# Nanobody design against a GIY-YIG nuclease family protein

Target, a GIY-YIG nuclease family protein: MSHHVYIVECSDGSLYTGYTTDVERRVAEHNAGTGAKYTRGRTPVELRHTETFESKGAALSREHEIKGLSRSRKEQLCE

Starting nanobody, numbered sequentially along the chain: QVQLVESGGGLVQAGGSLRLSCAASGRTGIVLEEGWFRQAPGKEREIVGAITRSSRITYYADSVRGRVTISRDYAQNTVYLQMNSLKPEDTAVYYCAASRRILIGKTPPVELYNYWGQGTQVTVSS

Computed backbone of the complex, before any changes:
């Protein structure tokens, strides 16, 4: 099973970081309004970055790390 | 960036078949959907079909339904458009496009695809 950390760009230009086992499903959930509280009201979202891990623990650690980055550092990941 | 390069276009007789290829390179991990579009002289660009990254969902325009199939080679990052029973009205420039969103659910709108190839000409003679 693959584990993914991702960044989406929201309709207001903000960046949201999350974890999922299925990036396609998760982006669809955000845009259907059944995703995270943060992204509701900020749709549509678009995928900007993904990283894939063999373990959930590694993915969750990386998600935490990315959430702590400045906007500028997150933008560098999306380049 | 995501780069898309179409190939496989050419001249074919009516009733014939042609397979178009779309090779993707660059940051392809952010692509969630790919589509094939076509544009005949003097007409607007129109969807032919689309496929999601997982290939779980496909869409085909009514004008080509039953005559085309979209498939994916994950190892080569390539999407194919197989066209059969070609008609003169299929003559157009065919474009591959990619989106960072899932657009299938209704007719995928052309303006929401983020990346485009340069196009490949298909000409169907009688």
């Amino acid at each position: 099973m693959s584990h993914h950390v991702y960044i989406v760009e929201c309709s207001d230009g903000s960046l949201y970081t999350g974890y999922t086992t299925d990036v396609e499903r998760r982006v669809a959930e955000h845009n259907a309004g059944t995703g995270a509280k943060y992204t509701r009201g900020r749709t549509p979202v678009e995928l900007r970055h993904t990283e894939t891990f063999e373990s959930k623990g590694a993915a969750l650690s990386r998600e935490h790390e990315i959430k702590g980055l400045s906007r500028s550092r997150k933008e560098q990941l999306c380049e | 960036q995501v780069q898309l390069v179409e190939s496989g276009g050419g001249l074919v007789q009516a009733g014939g078949s042609l397979r178009l290829s779309c090779a993707a390179s660059g940051r392809t991990g952010i692509v969630l959907e790919e589509g094939w579009f076509r544009q005949a002289p003097g007409k607007e660009r129109e969807i032919v079909g689309a496929i999601t990254r997982s290939s779980r969902i496909t869409y085909y325009a009514d004008s080509v339904r039953g005559r085309v199939t979209i498939s994916r080679d994950y190892a080569q990052n390539t999407v194919y458009l197989q066209m059969n029973s070609l008609k003169p009205e299929d003559t157009a420039v065919y474009y591959c496009a990619a989106s960072r969103r899932i657009l299938i659910g209704k007719t995928p709108p052309v303006e929401l695809y983020n990346y485009w190839g340069q196009g490949t000409q298909v000409t169907v003679s009688s």

All structures here are predicted, and the effect of each change is computed from them rather than measured.

Trial 1. The nanobody changes L32R, T52V, R53T and R100Q together underperform the starting design by a wide margin in silico. The variant has no reliable pose. In the starting design, Leu32 rests against target Glu24, Val27 and Leu47, Thr52 hydrogen-bonds to Glu24, and Arg100 forms a salt bridge with Glu46. Disturbing any of these could explain the drop.

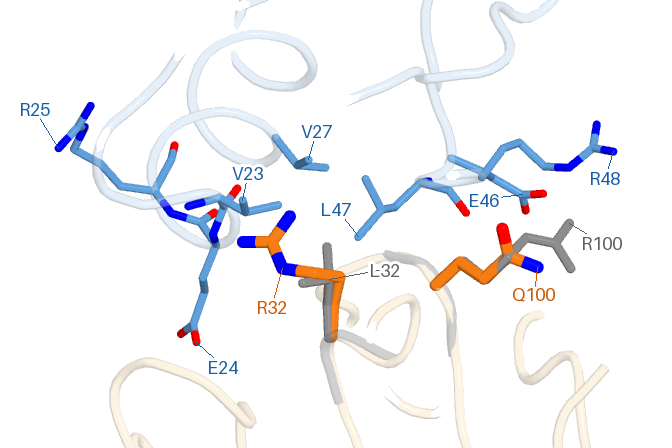
L32R and R100Q overlaid on the earlier pose near target Glu24, Val27, Glu46 and Leu47, with old side chains gray, new ones orange and target residues blue. Only one of the repeated predictions is pictured each time, with dashes for its possible hydrogen bonds; the text follows the consensus of the predictions, so the two can differ.

Trial 2. L32V alone underperforms in silico. The shorter valine in CDR1 only grazes target Glu24, Val27 and Leu47, where leucine packs. Lost nonpolar contact probably outweighs the gains elsewhere, which include a salt bridge from nanobody Arg101 to target Glu46.

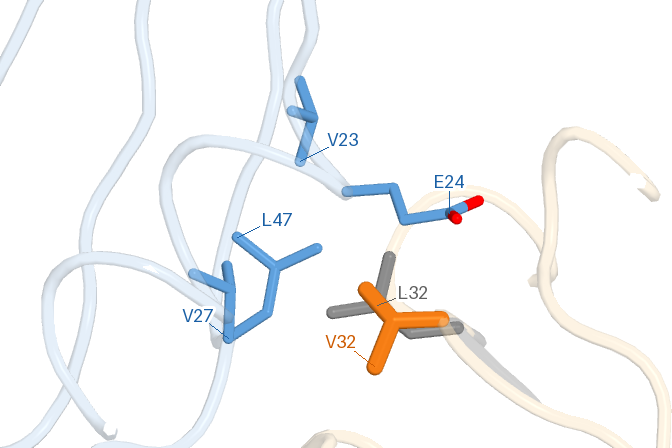
L32V with target Glu24, Val27 and Leu47.

Trial 3. With L32D and T52W, the design underperforms badly in silico, and its placement is uncertain. Aspartate would bring a negative charge to target Val27, Leu47 and the acidic Glu24. Tryptophan replaces the small hydroxyl-bearing side chain that bonds to Glu24 with a bulky ring. Either could be responsible.

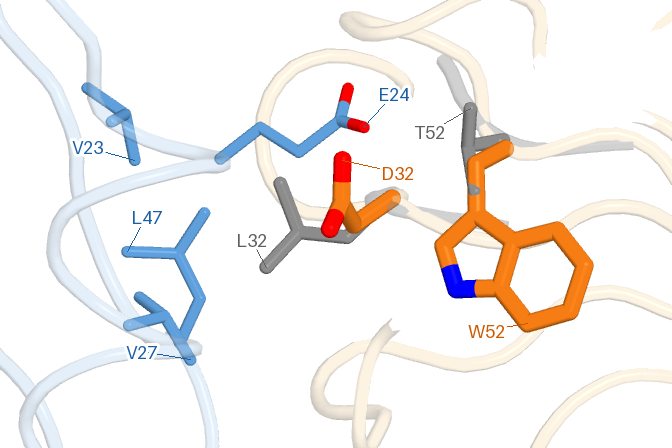
L32D and T52W overlaid on the earlier pose near target Glu24, Val27 and Leu47.

Trial 4. I30R with L32E also underperforms heavily in silico. No dependable pose emerges. Both original side chains lie against target Leu47, and Ile30 also packs against target Arg48. The pair puts charges on a greasy patch, each near a like charge on the target, which is likely unfavorable.

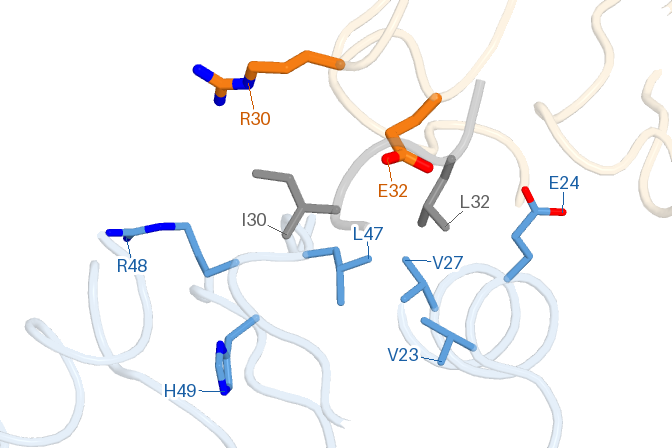
I30R and L32E with target Glu24, Val27, Leu47 and Arg48.

Trial 5. G29S and R53S together outperform the starting design in silico, and both are carried forward. Gly29 and Arg53 make only glancing contact with the target. Ser29 now hydrogen-bonds to Thr50 on a target strand, while Ser53 in CDR2 bonds to target Glu24 through both backbone and side chain. Nanobody Gln1 also reaches target Cys78 and Glu79. Small hydroxyl groups seem to suit these sites, though the credit cannot be divided.

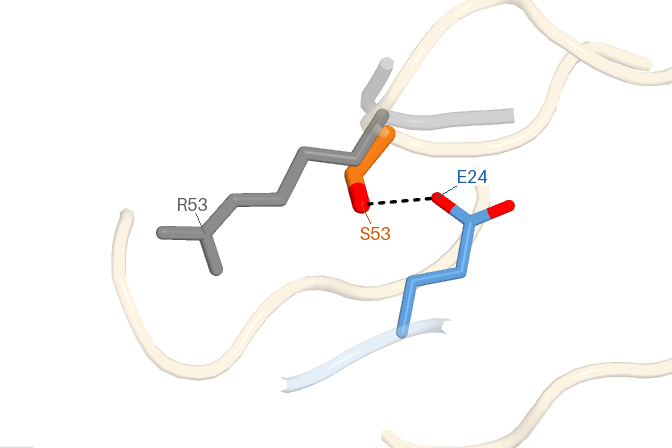
R53S with target Glu24.

Trial 6. S29P plus I102Y underperforms the best design so far by a large margin in silico. The variant cannot be placed with confidence. Proline gives up the hydroxyl that bonds to target Thr50 and constrains CDR1. Tyrosine may be too large where Ile102 in CDR3 meets the target helix at Glu24, Val27 and Ala28.

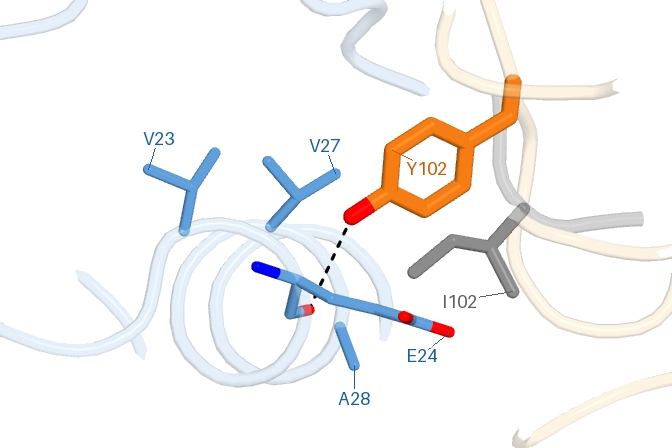
I102Y with target Glu24, Val27 and Ala28.

Trial 7. The combination of E34T, I102V, K106G and V110P outperforms in silico and becomes the best design so far. Val102 packs only against target Glu24, less widely than isoleucine does, and the other three positions have no lasting target contact before or after. A few contacts elsewhere disappear, so the interface does not explain the gain. An effect on loop shape is possible.

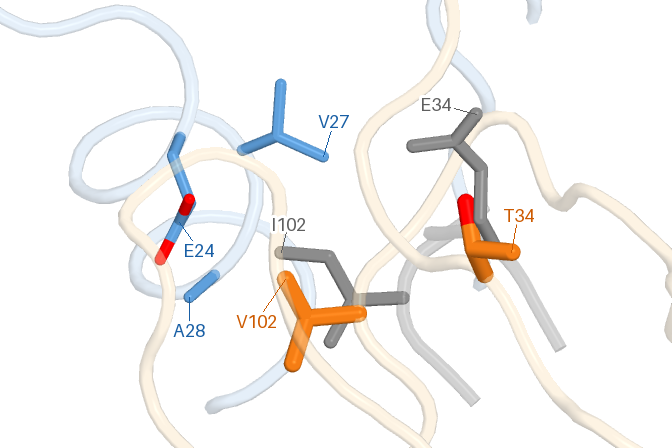
I102V and E34T with target Glu24, Val27 and Ala28.

Trial 8. S54P and R101K together underperform sharply in silico, with no trustworthy pose. Ser54 bonds to target Glu24 through its backbone and side chain, and proline has neither an amide hydrogen nor a hydroxyl to offer. Lysine keeps the charge of Arg101, which lies against target Pro44 and Glu46. Proline is the likelier cause on chemical grounds, but it is not tested alone.

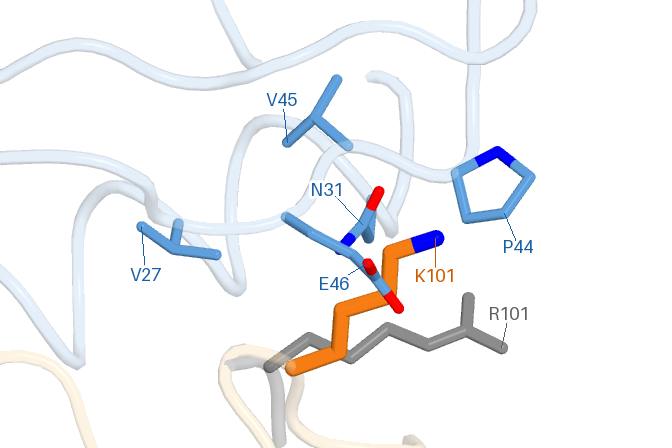
R101K overlaid on the earlier pose near target Pro44, Val45 and Glu46.

Trial 9. L32I with R101S performs about the same in silico and is not kept. Isoleucine preserves the packing against target Glu24, Val27 and Leu47. Ser101 trades contact with target Pro44 for hydrogen bonds to Asn31 and the Val45 backbone, while nanobody Ser53 loses its bonds to Glu24. Gains and losses may cancel.

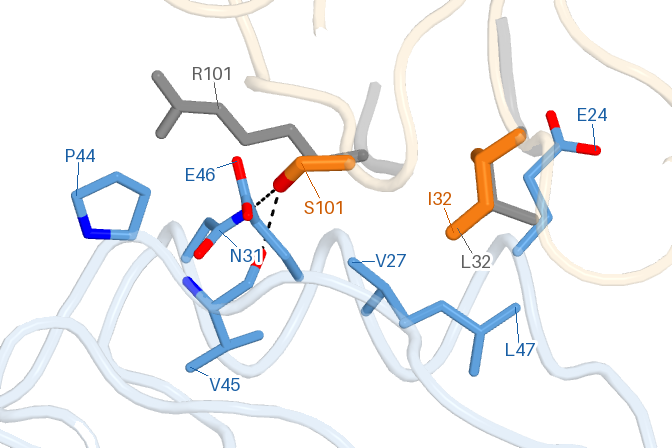
L32I and R101S with target Val27, Asn31, Val45, Glu46 and Leu47.

Trial 10. R27D, S53G, S54T and R56I together produce a design that greatly underperforms in silico. Its pose is unresolved. Arg27 in CDR1 hydrogen-bonds to the backbone of target Arg48, Leu77 and Glu79, and a short, acidic aspartate is poorly suited to reaching those carbonyls. The other three changes alter the CDR2 stretch facing target Glu24, so the damage could come from either site.

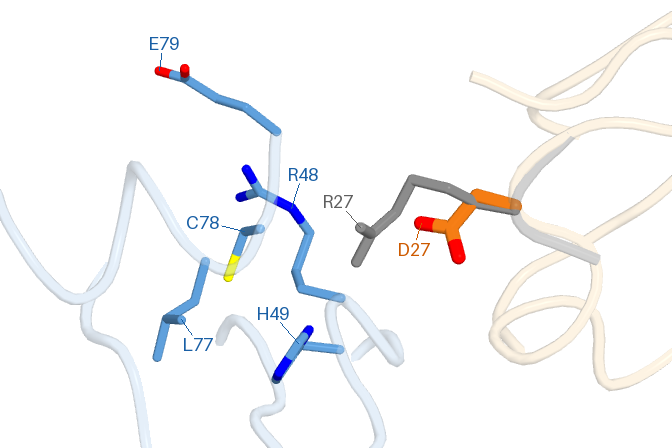
R27D overlaid on the earlier pose near target Arg48, His49, Leu77, Cys78 and Glu79.

Trial 11. On its own, I57E outperforms the best design so far in silico and is retained. Neither isoleucine nor glutamate at this CDR2 position contacts the target consistently, so direct contacts do not account for the improvement.

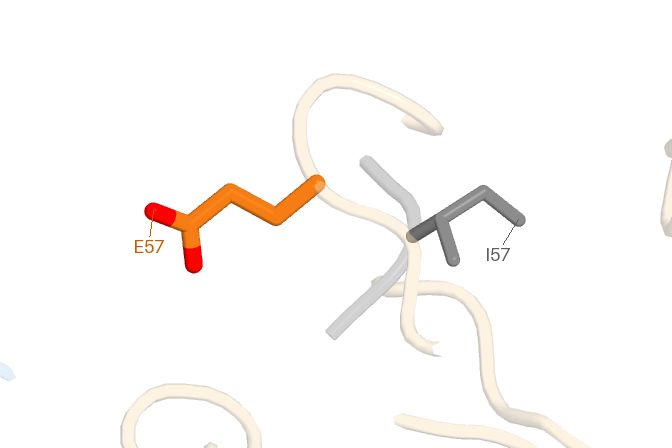
I57E, with no target residue close enough to draw.

Trial 12. E57L, L103I, T107E and P109R leave performance in silico essentially level and are set aside. None of these positions holds a contact with the target, though nanobody Arg100 regains packing against target Arg48. Glutamate at position 57 is apparently dispensable in this combination.

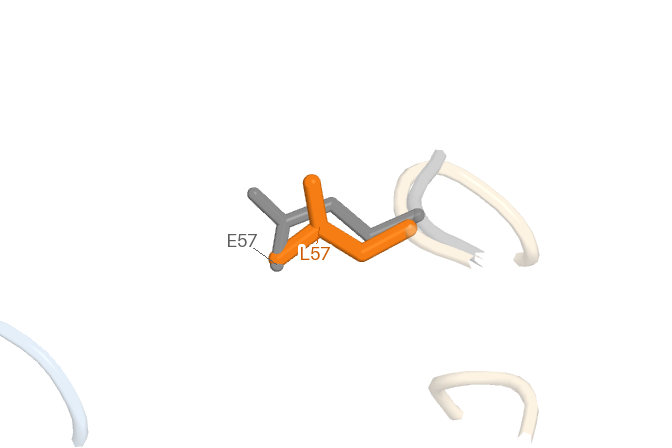
E57L, with no target residue close enough to draw.

Trial 13. S29D combined with R56Y underperforms severely in silico. Asp29 still bonds to target Thr50 and adds a bond to its backbone. Tyr56, however, loses the salt bridges that Arg56 makes with target Asp22 and Glu24. Nanobody Arg27 and Ser53 also lose contacts. Removing a positive charge from this acidic patch is a plausible cause, although Asp29 may contribute.

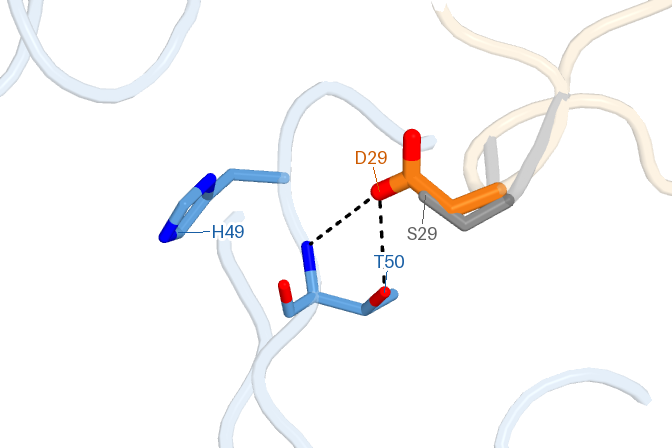
S29D with target His49 and Thr50.

Trial 14. The single change T52R underperforms in silico. Arginine packs against target Glu24 but lacks threonine's hydrogen bond and forms no salt bridge. Nanobody Ser55 picks up bonds to Glu24, while Ser29 loses target Thr50 and Leu32 loses Glu24. The long side chain seems to disturb the fit despite its complementary charge.

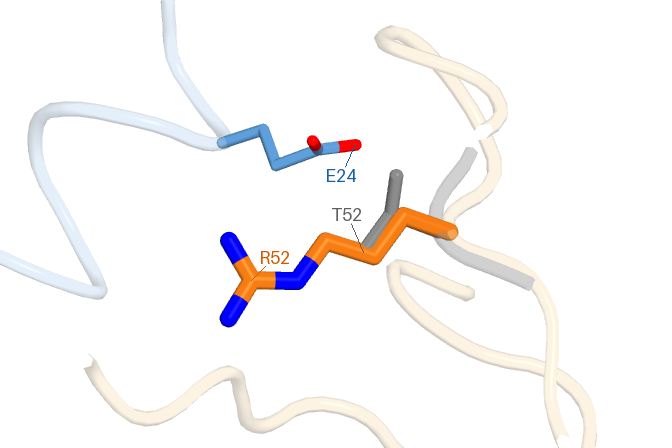
T52R with target Glu24.

Trial 15. R27K makes little difference in silico, so arginine stays. Lysine keeps the hydrogen bonds to the backbone of target Arg48, Leu77 and Glu79 and adds one to Cys78, while giving up packing against Cys78 and Glu79. Either long, positive donor appears to serve here.

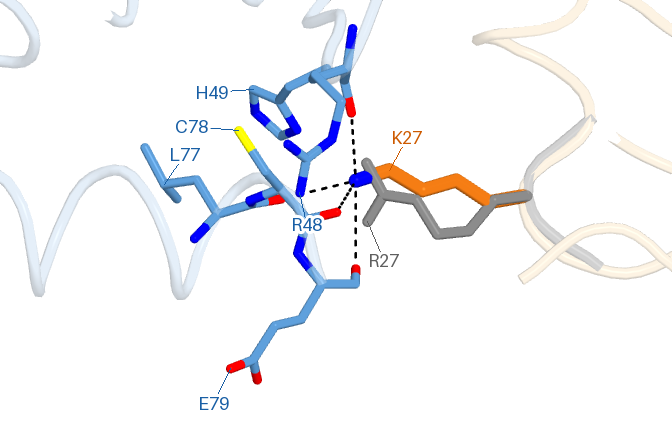
R27K with target Arg48, Leu77, Cys78 and Glu79.

Trial 16. R27K, L32T, R101V and N114V together roughly match the best design so far in silico and are not adopted. Lys27 bonds as it does alone, and Val101 retains the packing against target Pro44 and Glu46. Thr32 packs only against target Leu47, and Val114 loses asparagine's bond to Glu46. Nanobody Val102 now packs against target Glu24 and Val27, perhaps compensating for the smaller residue at position 32.

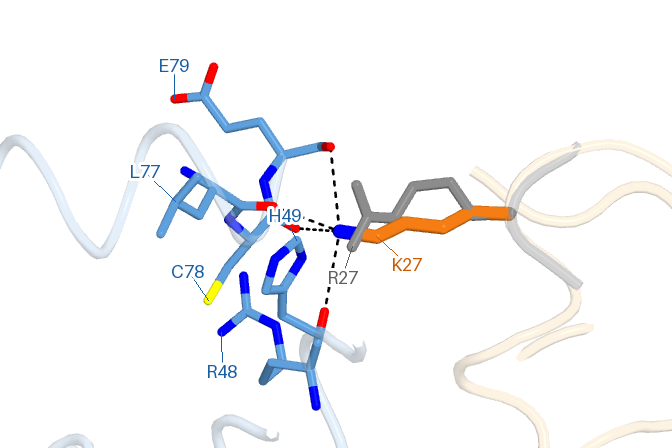
R27K with target Arg48, His49, Leu77, Cys78 and Glu79.

Trial 17. S54K with V102I underperforms in silico. Lys54 keeps the backbone bond to target Glu24 but loses the side-chain bond, and Ile102 packs against Glu24 where valine only brushes it. Nanobody Thr52 and Leu32 lose their bond and packing, respectively, with Glu24, and Ser29 loses its bond to target Thr50. As with T52R, a long side chain in CDR2 may unsettle the fit, though here it is not isolated.

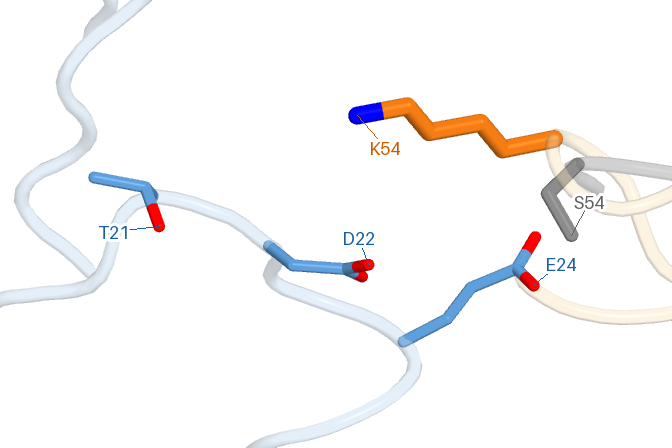
S54K with target Thr21, Asp22 and Glu24.

The best design overall comes from trial 11 and carries G29S, E34T, R53S, I57E, I102V, K106G and V110P. It far outperforms the starting design in silico, and its interface is predicted with confidence.

Final sequence: QVQLVESGGGLVQAGGSLRLSCAASGRTSIVLETGWFRQAPGKEREIVGAITSSSRETYYADSVRGRVTISRDYAQNTVYLQMNSLKPEDTAVYYCAASRRVLIGGTPPPELYNYWGQGTQVTVSS

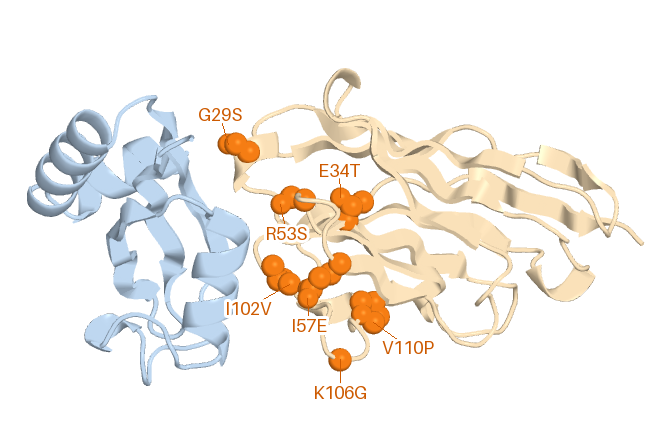
The final complex, with the target pale blue, the nanobody pale orange and side chains that differ from the start as orange spheres.

Against this target, the predictions favor small hydroxyl side chains at nanobody positions 52, 53 and 54 around target Glu24, with Arg56 pairing with Asp22 and Glu24. In CDR1, they favor arginine or lysine at 27 for the backbone near the target's C-terminus, serine at 29 for Thr50, and nonpolar Ile30 and Leu32 over Leu47. Isoleucine and threonine at 32 are tolerated alongside other changes. In CDR3, Arg100 pairs with target Glu46 and bonds to the Leu47 backbone, though it is never changed alone, and position 101 accepts varied side chains.

The predictions disfavor valine at 32 and arginine at 52, each tested singly. With less certainty, because the changes come in groups, they argue against charges at 30 or 32, aspartate at 27, proline at 29 or 54, lysine at 54, aromatic rings at 52 or 102, and loss of the positive charge at 56.